# Designing a minibinder against a DUF1292 protein

How does a small protein cover oily side chains that lie among charged ones? Burying hydrocarbon is usually favorable, but pulling a charge out of water is costly unless a partner awaits it. That is the problem at this site on the DUF1292 domain-containing protein of Eggerthia catenaformis, which we approach with a 76-residue helical binder. All structures and binding outcomes here are computed, with nothing measured.

Target sequence: MPKQIQTMTFDNKTYEIIGIFEYEEKEYIALLTNDKKEDVYLFEYYQENNHYELFDIPDDIFDDVAEEFEFIVENQLFD

Starting binder: MSLLMQIMNLIQELVAAIKAGESSEILQEIARELMEKYAELRRRVESGEISPNNLFARLLFRLYPKVMAMFEKSQQ

Folding the sequences together gives this model.
Amino acid sequence: MPKQIQTMTFDNKTYEIIGIFEYEEKEYIALLTNDKKEDVYLFEYYQENNHYELFDIPDDIFDDVAEEFEFIVENQLFD
Amino acid sequence: MSLLMQIMNLIQELVAAIKAGESSEILQEIARELMEKYAELRRRVESGEISPNNLFARLLFRLYPKVMAMFEKSQQ
Repeated sequence: MPKQIQTMTFDNKTYEIIGIFEYEEKEYIALLTNDKKEDVYLFEYYQENNHYELFDIPDDIFDDVAEEFEFIVENQLFD
Repeated sequence: MSLLMQIMNLIQELVAAIKAGESSEILQEIARELMEKYAELRRRVESGEISPNNLFARLLFRLYPKVMAMFEKSQQ
């Protein structure tokens, strides 16, 4: 049986939430497009009063954030 | 639910079931479904529908062999 998935909607598009994680005292969110390409987006994530805001990750740290995402997922899975 | 999320969920389910000491029959059922979905991922990457540089797909390429090795050891 498929599991329930958490989703998020912005710009009139629905995305599947892969995960939310912390890196260097900021929160980030990994989103998956709901189409056949299944592209991945990472954003800086802020939640306040049942509202959230997404901001672009600066290009100079994007690869570092992506590496942390992979590291956290692997550690939570196996450890 | 997307294919990539289905695979991730199956990986998580298989690892959790192994750690919980579930029966071989339960583990084999989860592993079978995981293998089927992973094969579909490989086909969609080969066809170009999913990019081989997709961040999540690349993570799954690395996780899948580790999980299958863990599963195979559990069956010995």

Each candidate is built from and compared with the parent, the best design so far. Substituted residues always belong to the binder, and the residues they touch belong to the target.

1. What do methionine in place of Leu3 and histidine in place of Ile50 do? Leu3 hydrogen-bonds through its backbone to target Glu38, while Ile50 grazes Lys36, Lys37 and Glu38. The modelled interface deteriorates sharply. Neither newcomer holds a steady contact, and binder Ser2 loses its hydrogen bonds to target Glu16, suggesting that the start of the chain has shifted.

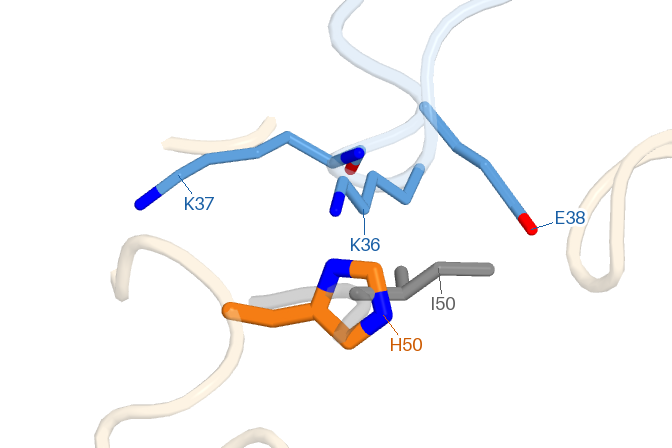
Histidine in place of Ile50 near target Lys36, Lys37 and Glu38, with the old side chain gray, the new one orange and target residues blue. In every panel, a dashed line is a polar contact in that particular model; the description keeps to bonds found in a majority of the models.

2. How about leucine in place of Met8 and phenylalanine in place of Asn9? In the first helix, Met8 rests on target Val73 and Leu77, and Asn9 on Lys3. The modelled interface improves, making this the parent. Leu8 keeps Leu77, while Phe9 touches Lys3 and Ile5. The ring may cover this hydrocarbon better than an amide can, though either substitution could be responsible.

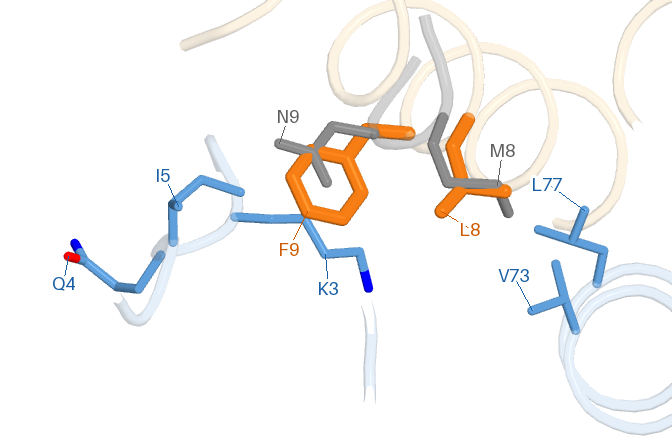
Leucine in place of Met8 and phenylalanine in place of Asn9, with target Lys3, Ile5, Val73 and Leu77.

3. What follows from tyrosine in place of Met5 and serine in place of Lys19? Met5 lies against target Ile5 and Ile18, and Lys19 hydrogen-bonds to the backbone of Phe78 and Asp79. A large deterioration appears in the modelled interface. Tyr5 adds target Glu16, Leu32 and a hydrogen bond to the Ile17 backbone, but binder Leu4 loses Leu32. The ring may crowd its neighbor, and Ser19 seems too short to reach the target.

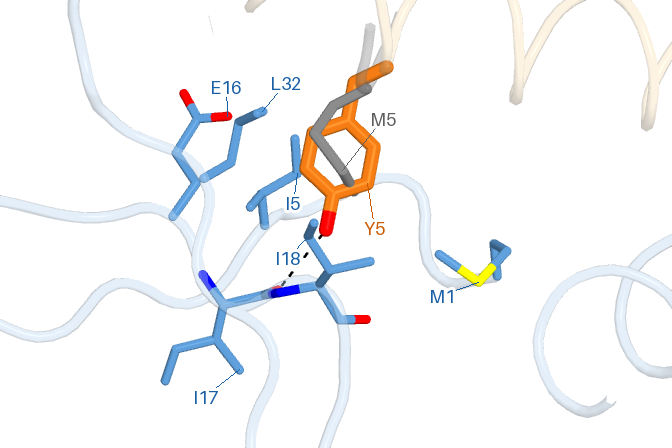
Tyrosine in place of Met5, with target Ile5, Glu16, Ile17, Ile18 and Leu32.

4. What about arginine in place of Glu49 and glutamate in place of Leu63? Glu49, in a loop, touches target Lys36; Leu63, in the third helix, touches Glu74 and Phe78. The modelled interface deteriorates. Arg49 hydrogen-bonds to the Lys36 backbone, but binder Arg44 stops doing so. Glu63 sits close to target Glu74, where repulsion between acids may contribute.

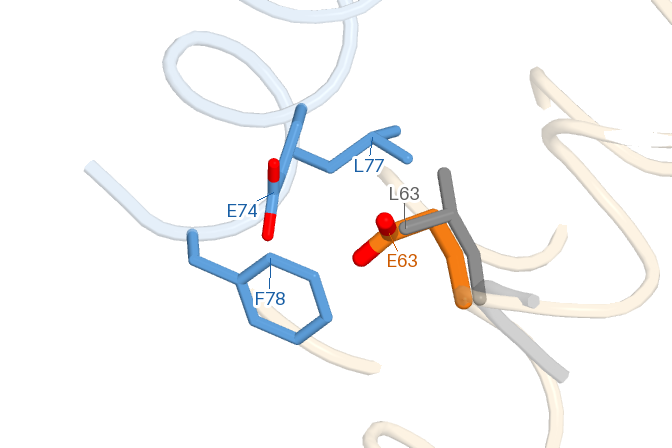
Glutamate in place of Leu63, with target Glu74, Leu77 and Phe78.

5. How does the binder respond to histidine in place of Leu4 and alanine in place of Leu55? Leu4 touches target Leu32 and Glu38, also hydrogen-bonding to the latter through its backbone. Leu55 nestles among Leu42, Ala66, Phe69 and Glu70. The modelled interface deteriorates severely, and the binder's placement is too uncertain to read contacts. Removing so much hydrophobic surface is a plausible cause.

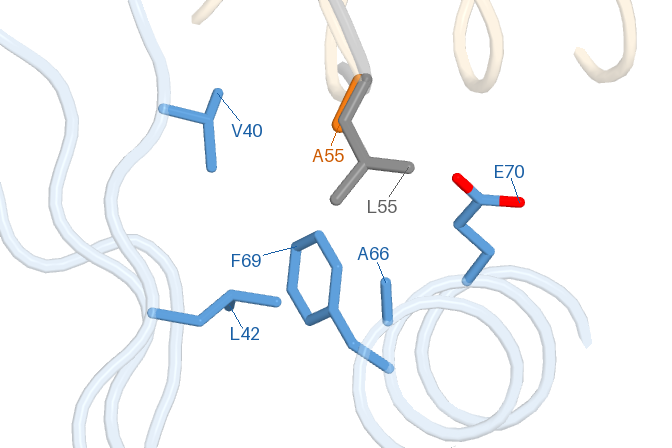
Alanine in place of Leu55, with target Val40, Leu42, Ala66, Phe69 and Glu70.

6. What comes of glutamine in place of Arg44 and methionine in place of Phe56? From the second helix, Arg44 forms a salt bridge with target Glu38 and hydrogen-bonds to the Lys36 backbone. Phe56 covers Ile18 and Leu32. Here the modelled interface deteriorates greatly. Gln44 has no lasting partner and Met56 moves to Val40, so losing the charge, the ring or both probably matters.

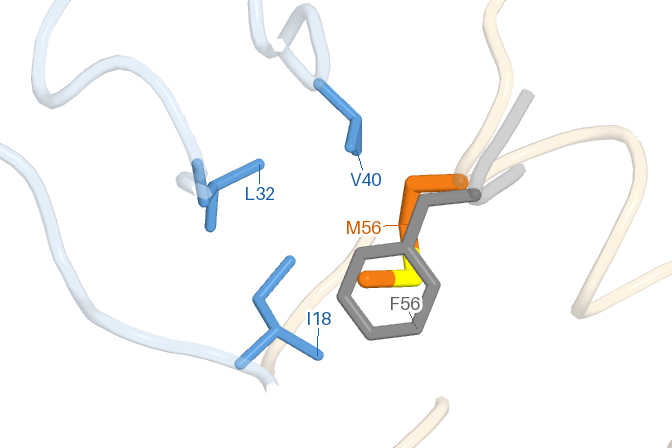
Methionine in place of Phe56, with target Ile18, Leu32 and Val40.

7. What happens with tryptophan in place of Phe9 and phenylalanine in place of Asn54? Phe9 touches target Lys3 and Ile5, and Asn54, in a loop, hydrogen-bonds to the Glu38 backbone. The result is a steep deterioration of the modelled interface. Trp9 finds no steady contact, perhaps because of its size. Phe54 leans on target Asp39, but its ring cannot replace the amide's hydrogen bond.

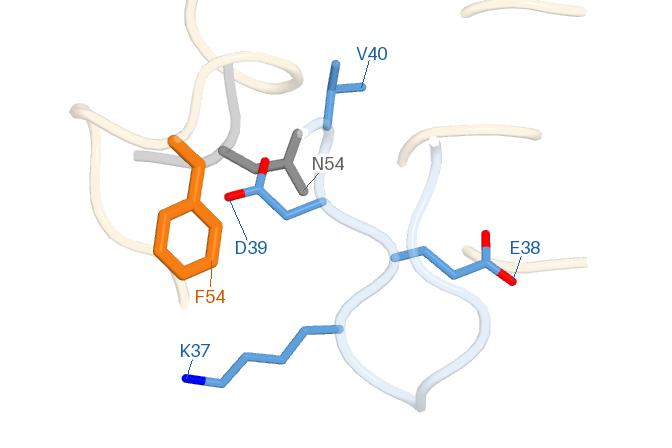
Phenylalanine in place of Asn54, with target Lys37, Glu38, Asp39 and Val40.

8. And histidine in place of Arg44, with lysine in place of Met70? Arg44 holds target Lys36 and Glu38, while Met70 rests on Phe78. The modelled interface deteriorates. Lys70 still touches Phe78, but His44 makes no steady contact. Like glutamine, histidine probably lacks the reach and dependable charge to hold this target loop.

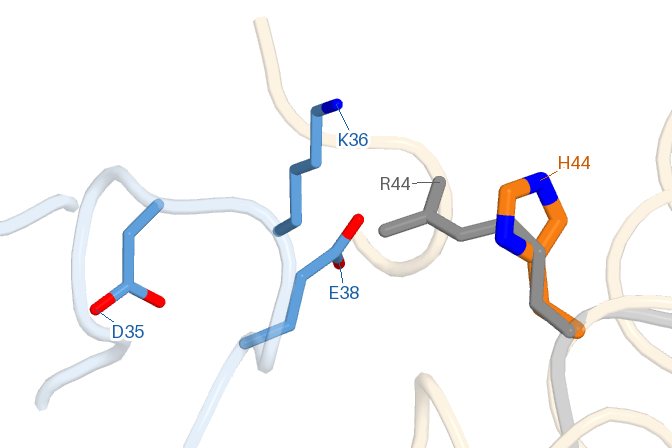
Histidine in place of Arg44, with target Asp35, Lys36 and Glu38.

9. Do alanine in place of Ser24 and isoleucine in place of Leu55 make a difference? Ser24 has no regular target contact, whereas Leu55 meets Leu42, Ala66, Phe69 and Glu70. The modelled interface holds about level, and the parent stays. Ala24 also makes no contact, and Ile55 settles against Val40, Leu42 and Phe69. This patch apparently accepts another hydrophobic side chain of equal size.

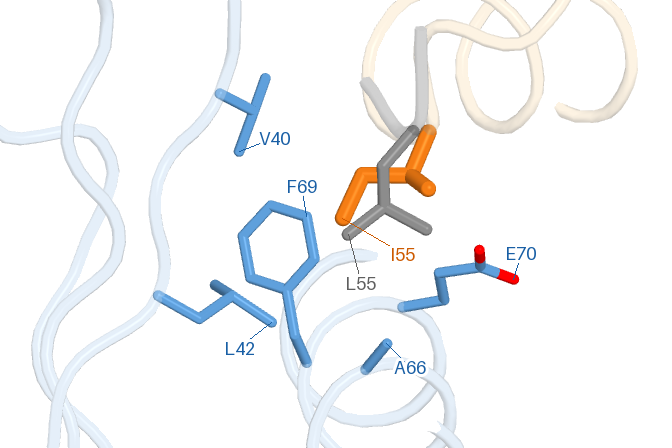
Isoleucine in place of Leu55, with target Val40, Leu42, Ala66, Phe69 and Glu70.

10. What if arginine in place of Glu49 is paired with tyrosine in place of Leu63? The original residues touch target Lys36, and Glu74 and Phe78, respectively. This time the modelled interface deteriorates heavily. Arg49 touches Lys36, while Tyr63 adds Leu77 and a hydrogen bond to the Glu70 backbone. Yet binder Arg44 loses its bond to Lys36 and binder Arg62 its bridge to Glu74, so the larger side chains may displace their neighbors.

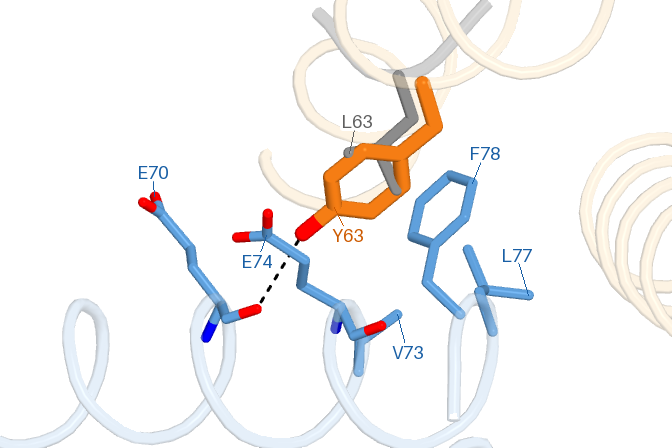
Tyrosine in place of Leu63, with target Glu70, Val73, Glu74, Leu77 and Phe78.

11. How do tyrosine in place of Leu4 and arginine in place of Asn54 fare? Both original residues hydrogen-bond to target Glu38, and Leu4 also lies against Leu32. The modelled interface deteriorates substantially. Tyr4 spreads over target Ile18, Leu32 and Val40, Arg54 touches Asp39, and neither bonds to Glu38. Binder Met5 loses Ile5 and Ile18, hinting that the ring intrudes on its space.

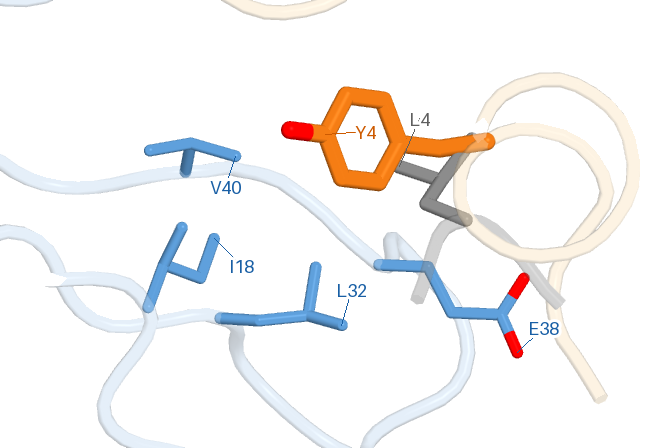
Tyrosine in place of Leu4, with target Ile18, Leu32, Glu38 and Val40.

12. What is the effect of lysine in place of Leu4 and methionine in place of Leu8? Leu4 contacts target Leu32 and Glu38, and Leu8 contacts Leu77. Overall, the modelled interface deteriorates considerably. Met8 keeps Leu77. Lys4 forms a salt bridge with Glu38 but leaves Leu32, while binder Arg44 loses its bonds to Lys36 and Glu38. The lysine may simply take over an existing partner.

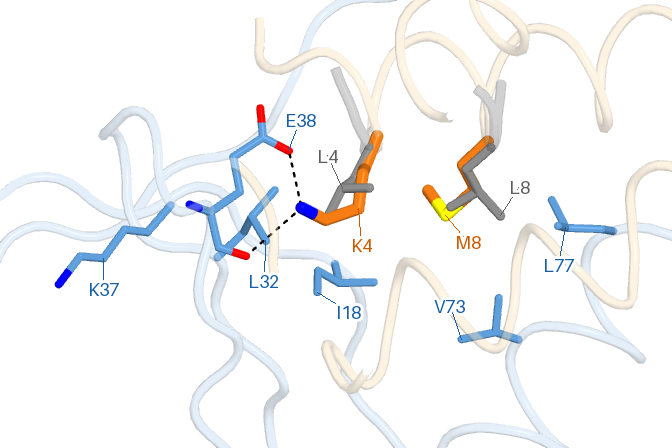
Lysine in place of Leu4 and methionine in place of Leu8, with target Leu32, Glu38, Val73 and Leu77.

13. Where do glycine in place of Met1 and tyrosine in place of Glu49 lead? Met1 lies on target Ile5, and Glu49 on Lys36. They bring a large deterioration in the modelled interface. Gly1, having no side chain, only brushes Ile5 and Glu16, and Tyr49 skims Lys36 and Lys37. Binder Arg44 again loses its bond to Lys36, suggesting that position 49 helps to place it.

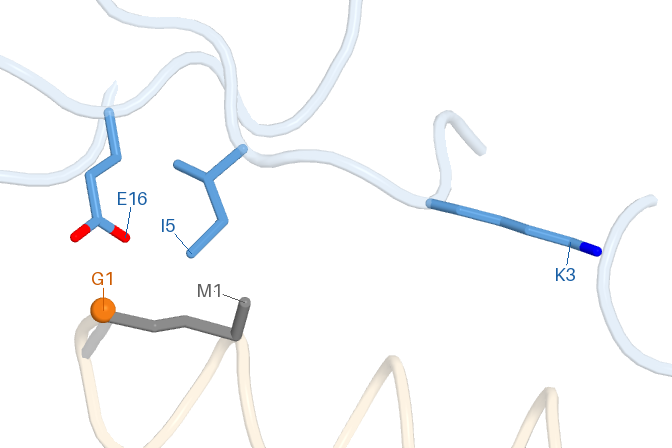
Glycine in place of Met1, with target Lys3, Ile5 and Glu16.

14. What about methionine in place of Ile11 and aspartate in place of Glu13? In the first helix, Ile11 only grazes target Leu77 and Phe78, and Glu13 has no steady partner. With these, the modelled interface improves, and the candidate becomes the parent. Met11 rests against Leu77, and Asp13 forms a salt bridge with target Lys3. Methionine's reach and a better-placed acid could each help, although binder Phe9 loses Ile5.

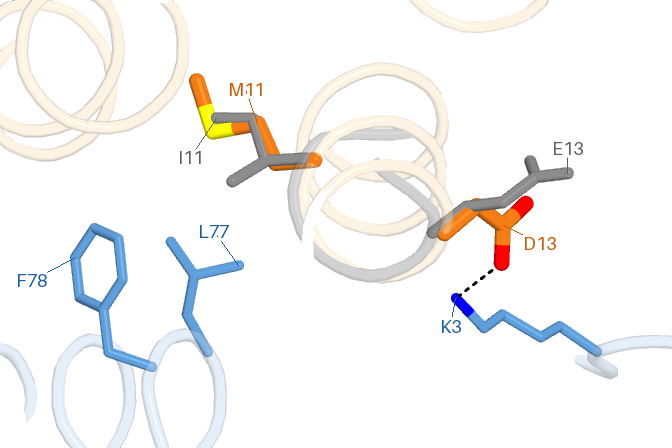
Methionine in place of Ile11 and aspartate in place of Glu13, with target Lys3, Leu77 and Phe78.

15. What do leucine in place of Val15 and glutamate in place of Phe56 bring? Val15 touches target Leu77 and Phe78, while Phe56 covers Ile18 and Leu32. The modelled interface deteriorates. Leu15 keeps valine's partners, but Glu56 retains only Ile18. Setting a charge against this oily strand surface is the likelier cause.

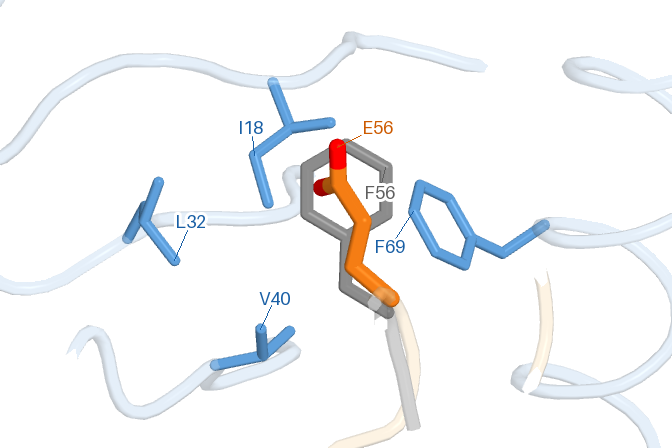
Glutamate in place of Phe56, with target Ile18, Leu32, Val40 and Phe69.

16. What happens with phenylalanine in place of Arg62 and glutamate in place of Lys66? Arg62 forms salt bridges with target Glu70 and Glu74; Lys66 pairs with Glu74 and touches Phe78. The modelled interface is essentially unchanged, so the parent stands. Phe62 scarcely reaches Glu74, and Glu66 sits near that acid while keeping Phe78. Binder Phe9 regains Ile5, but the contacts do not clearly explain this tolerance.

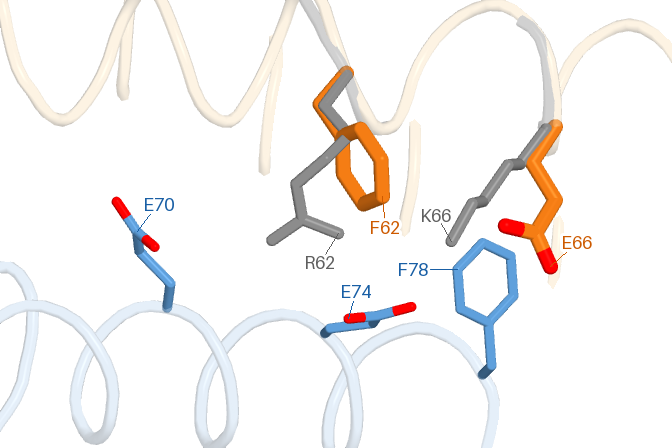
Phenylalanine in place of Arg62 and glutamate in place of Lys66, with target Glu70, Glu74 and Phe78.

17. How does asparagine in place of Lys19 combine with tyrosine in place of Leu63? Lys19 hydrogen-bonds to the backbone of target Phe78, and Leu63 touches Glu74 and Leu77. The pair makes the modelled interface deteriorate. Asn19, like serine earlier, seems too short to reach. Tyr63 adds Phe78, but binder Leu8 loses Val73 and Val15 loses Leu77, possibly through crowding.

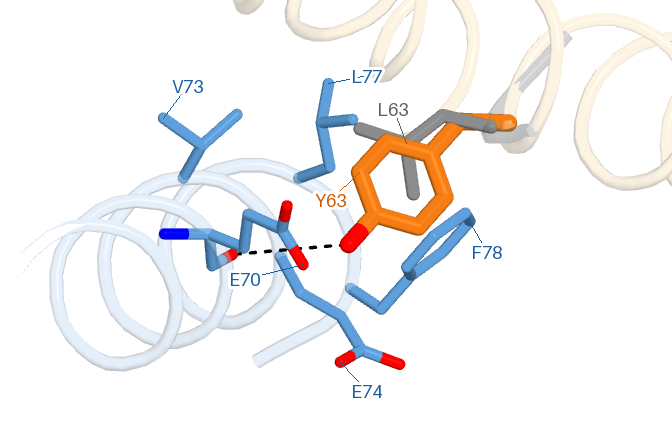
Tyrosine in place of Leu63, with target Glu70, Val73, Glu74, Leu77 and Phe78.

18. What results from histidine in place of Leu59 and isoleucine in place of Val67? In the third helix, Leu59 meets target Glu70 and Val73, and Val67 meets Phe78. The modelled interface deteriorates. His59 keeps the same partners and Ile67 adds Leu77, yet binder Leu55 loses Leu42 and Lys66 loses Phe78. A polar ring or the extra bulk may unseat the helix.

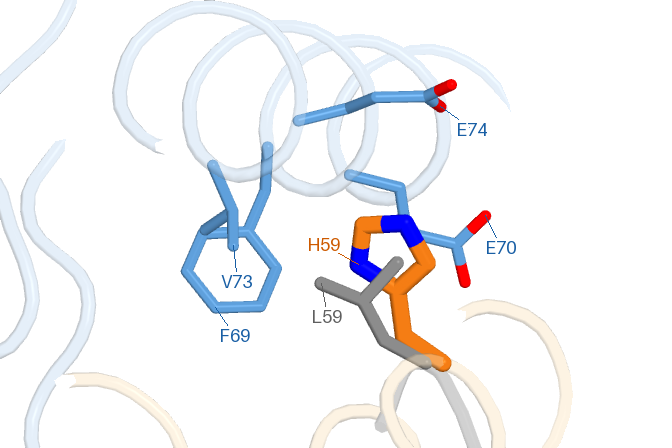
Histidine in place of Leu59, with target Phe69, Glu70, Val73 and Glu74.

The best design is candidate 14, which carries Leu8, Phe9, Met11 and Asp13. Its modelled interface is a large improvement on the start and is predicted with confidence.

Final binder: MSLLMQILFLMQDLVAAIKAGESSEILQEIARELMEKYAELRRRVESGEISPNNLFARLLFRLYPKVMAMFEKSQQ

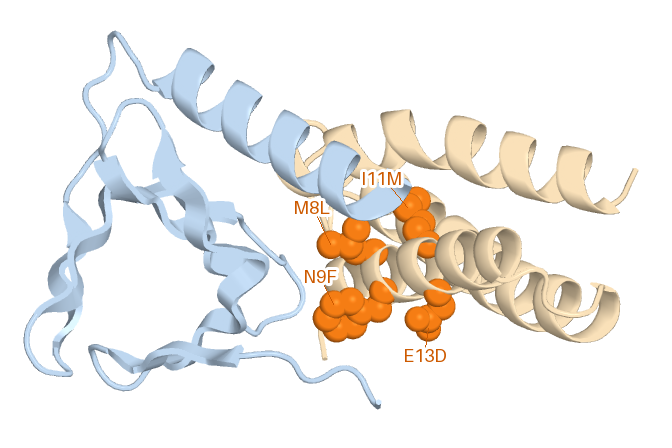
The final complex, with the target pale blue, the binder pale orange and side chains that differ from the start as orange spheres.

So what does this target want? Substitutions came in pairs, so individual preferences remain inferences. The predictions favor a closely fitted hydrophobic center: binder Leu4, Met5 and Phe56 over target Ile5, Ile18 and Leu32, with leucine or isoleucine at 55 against Val40, Leu42 and Phe69. Along the target helix bearing Val73, Leu77 and Phe78, they favor aliphatic side chains at binder positions 8, 15, 59, 63 and 67, and methionine at 11.

At the edges, they favor binder Phe9 and Asp13 beside target Lys3, a long Lys19 reaching the Phe78 backbone, and Arg44, Glu49 and Asn54 along the Lys36–Glu38 loop. The salt bridges from binder Arg62 and Lys66 look dispensable. The predictions argue against charges or added rings in the hydrophobic center, shorter side chains at 19 and 44, and new contacts that displace a neighbor's.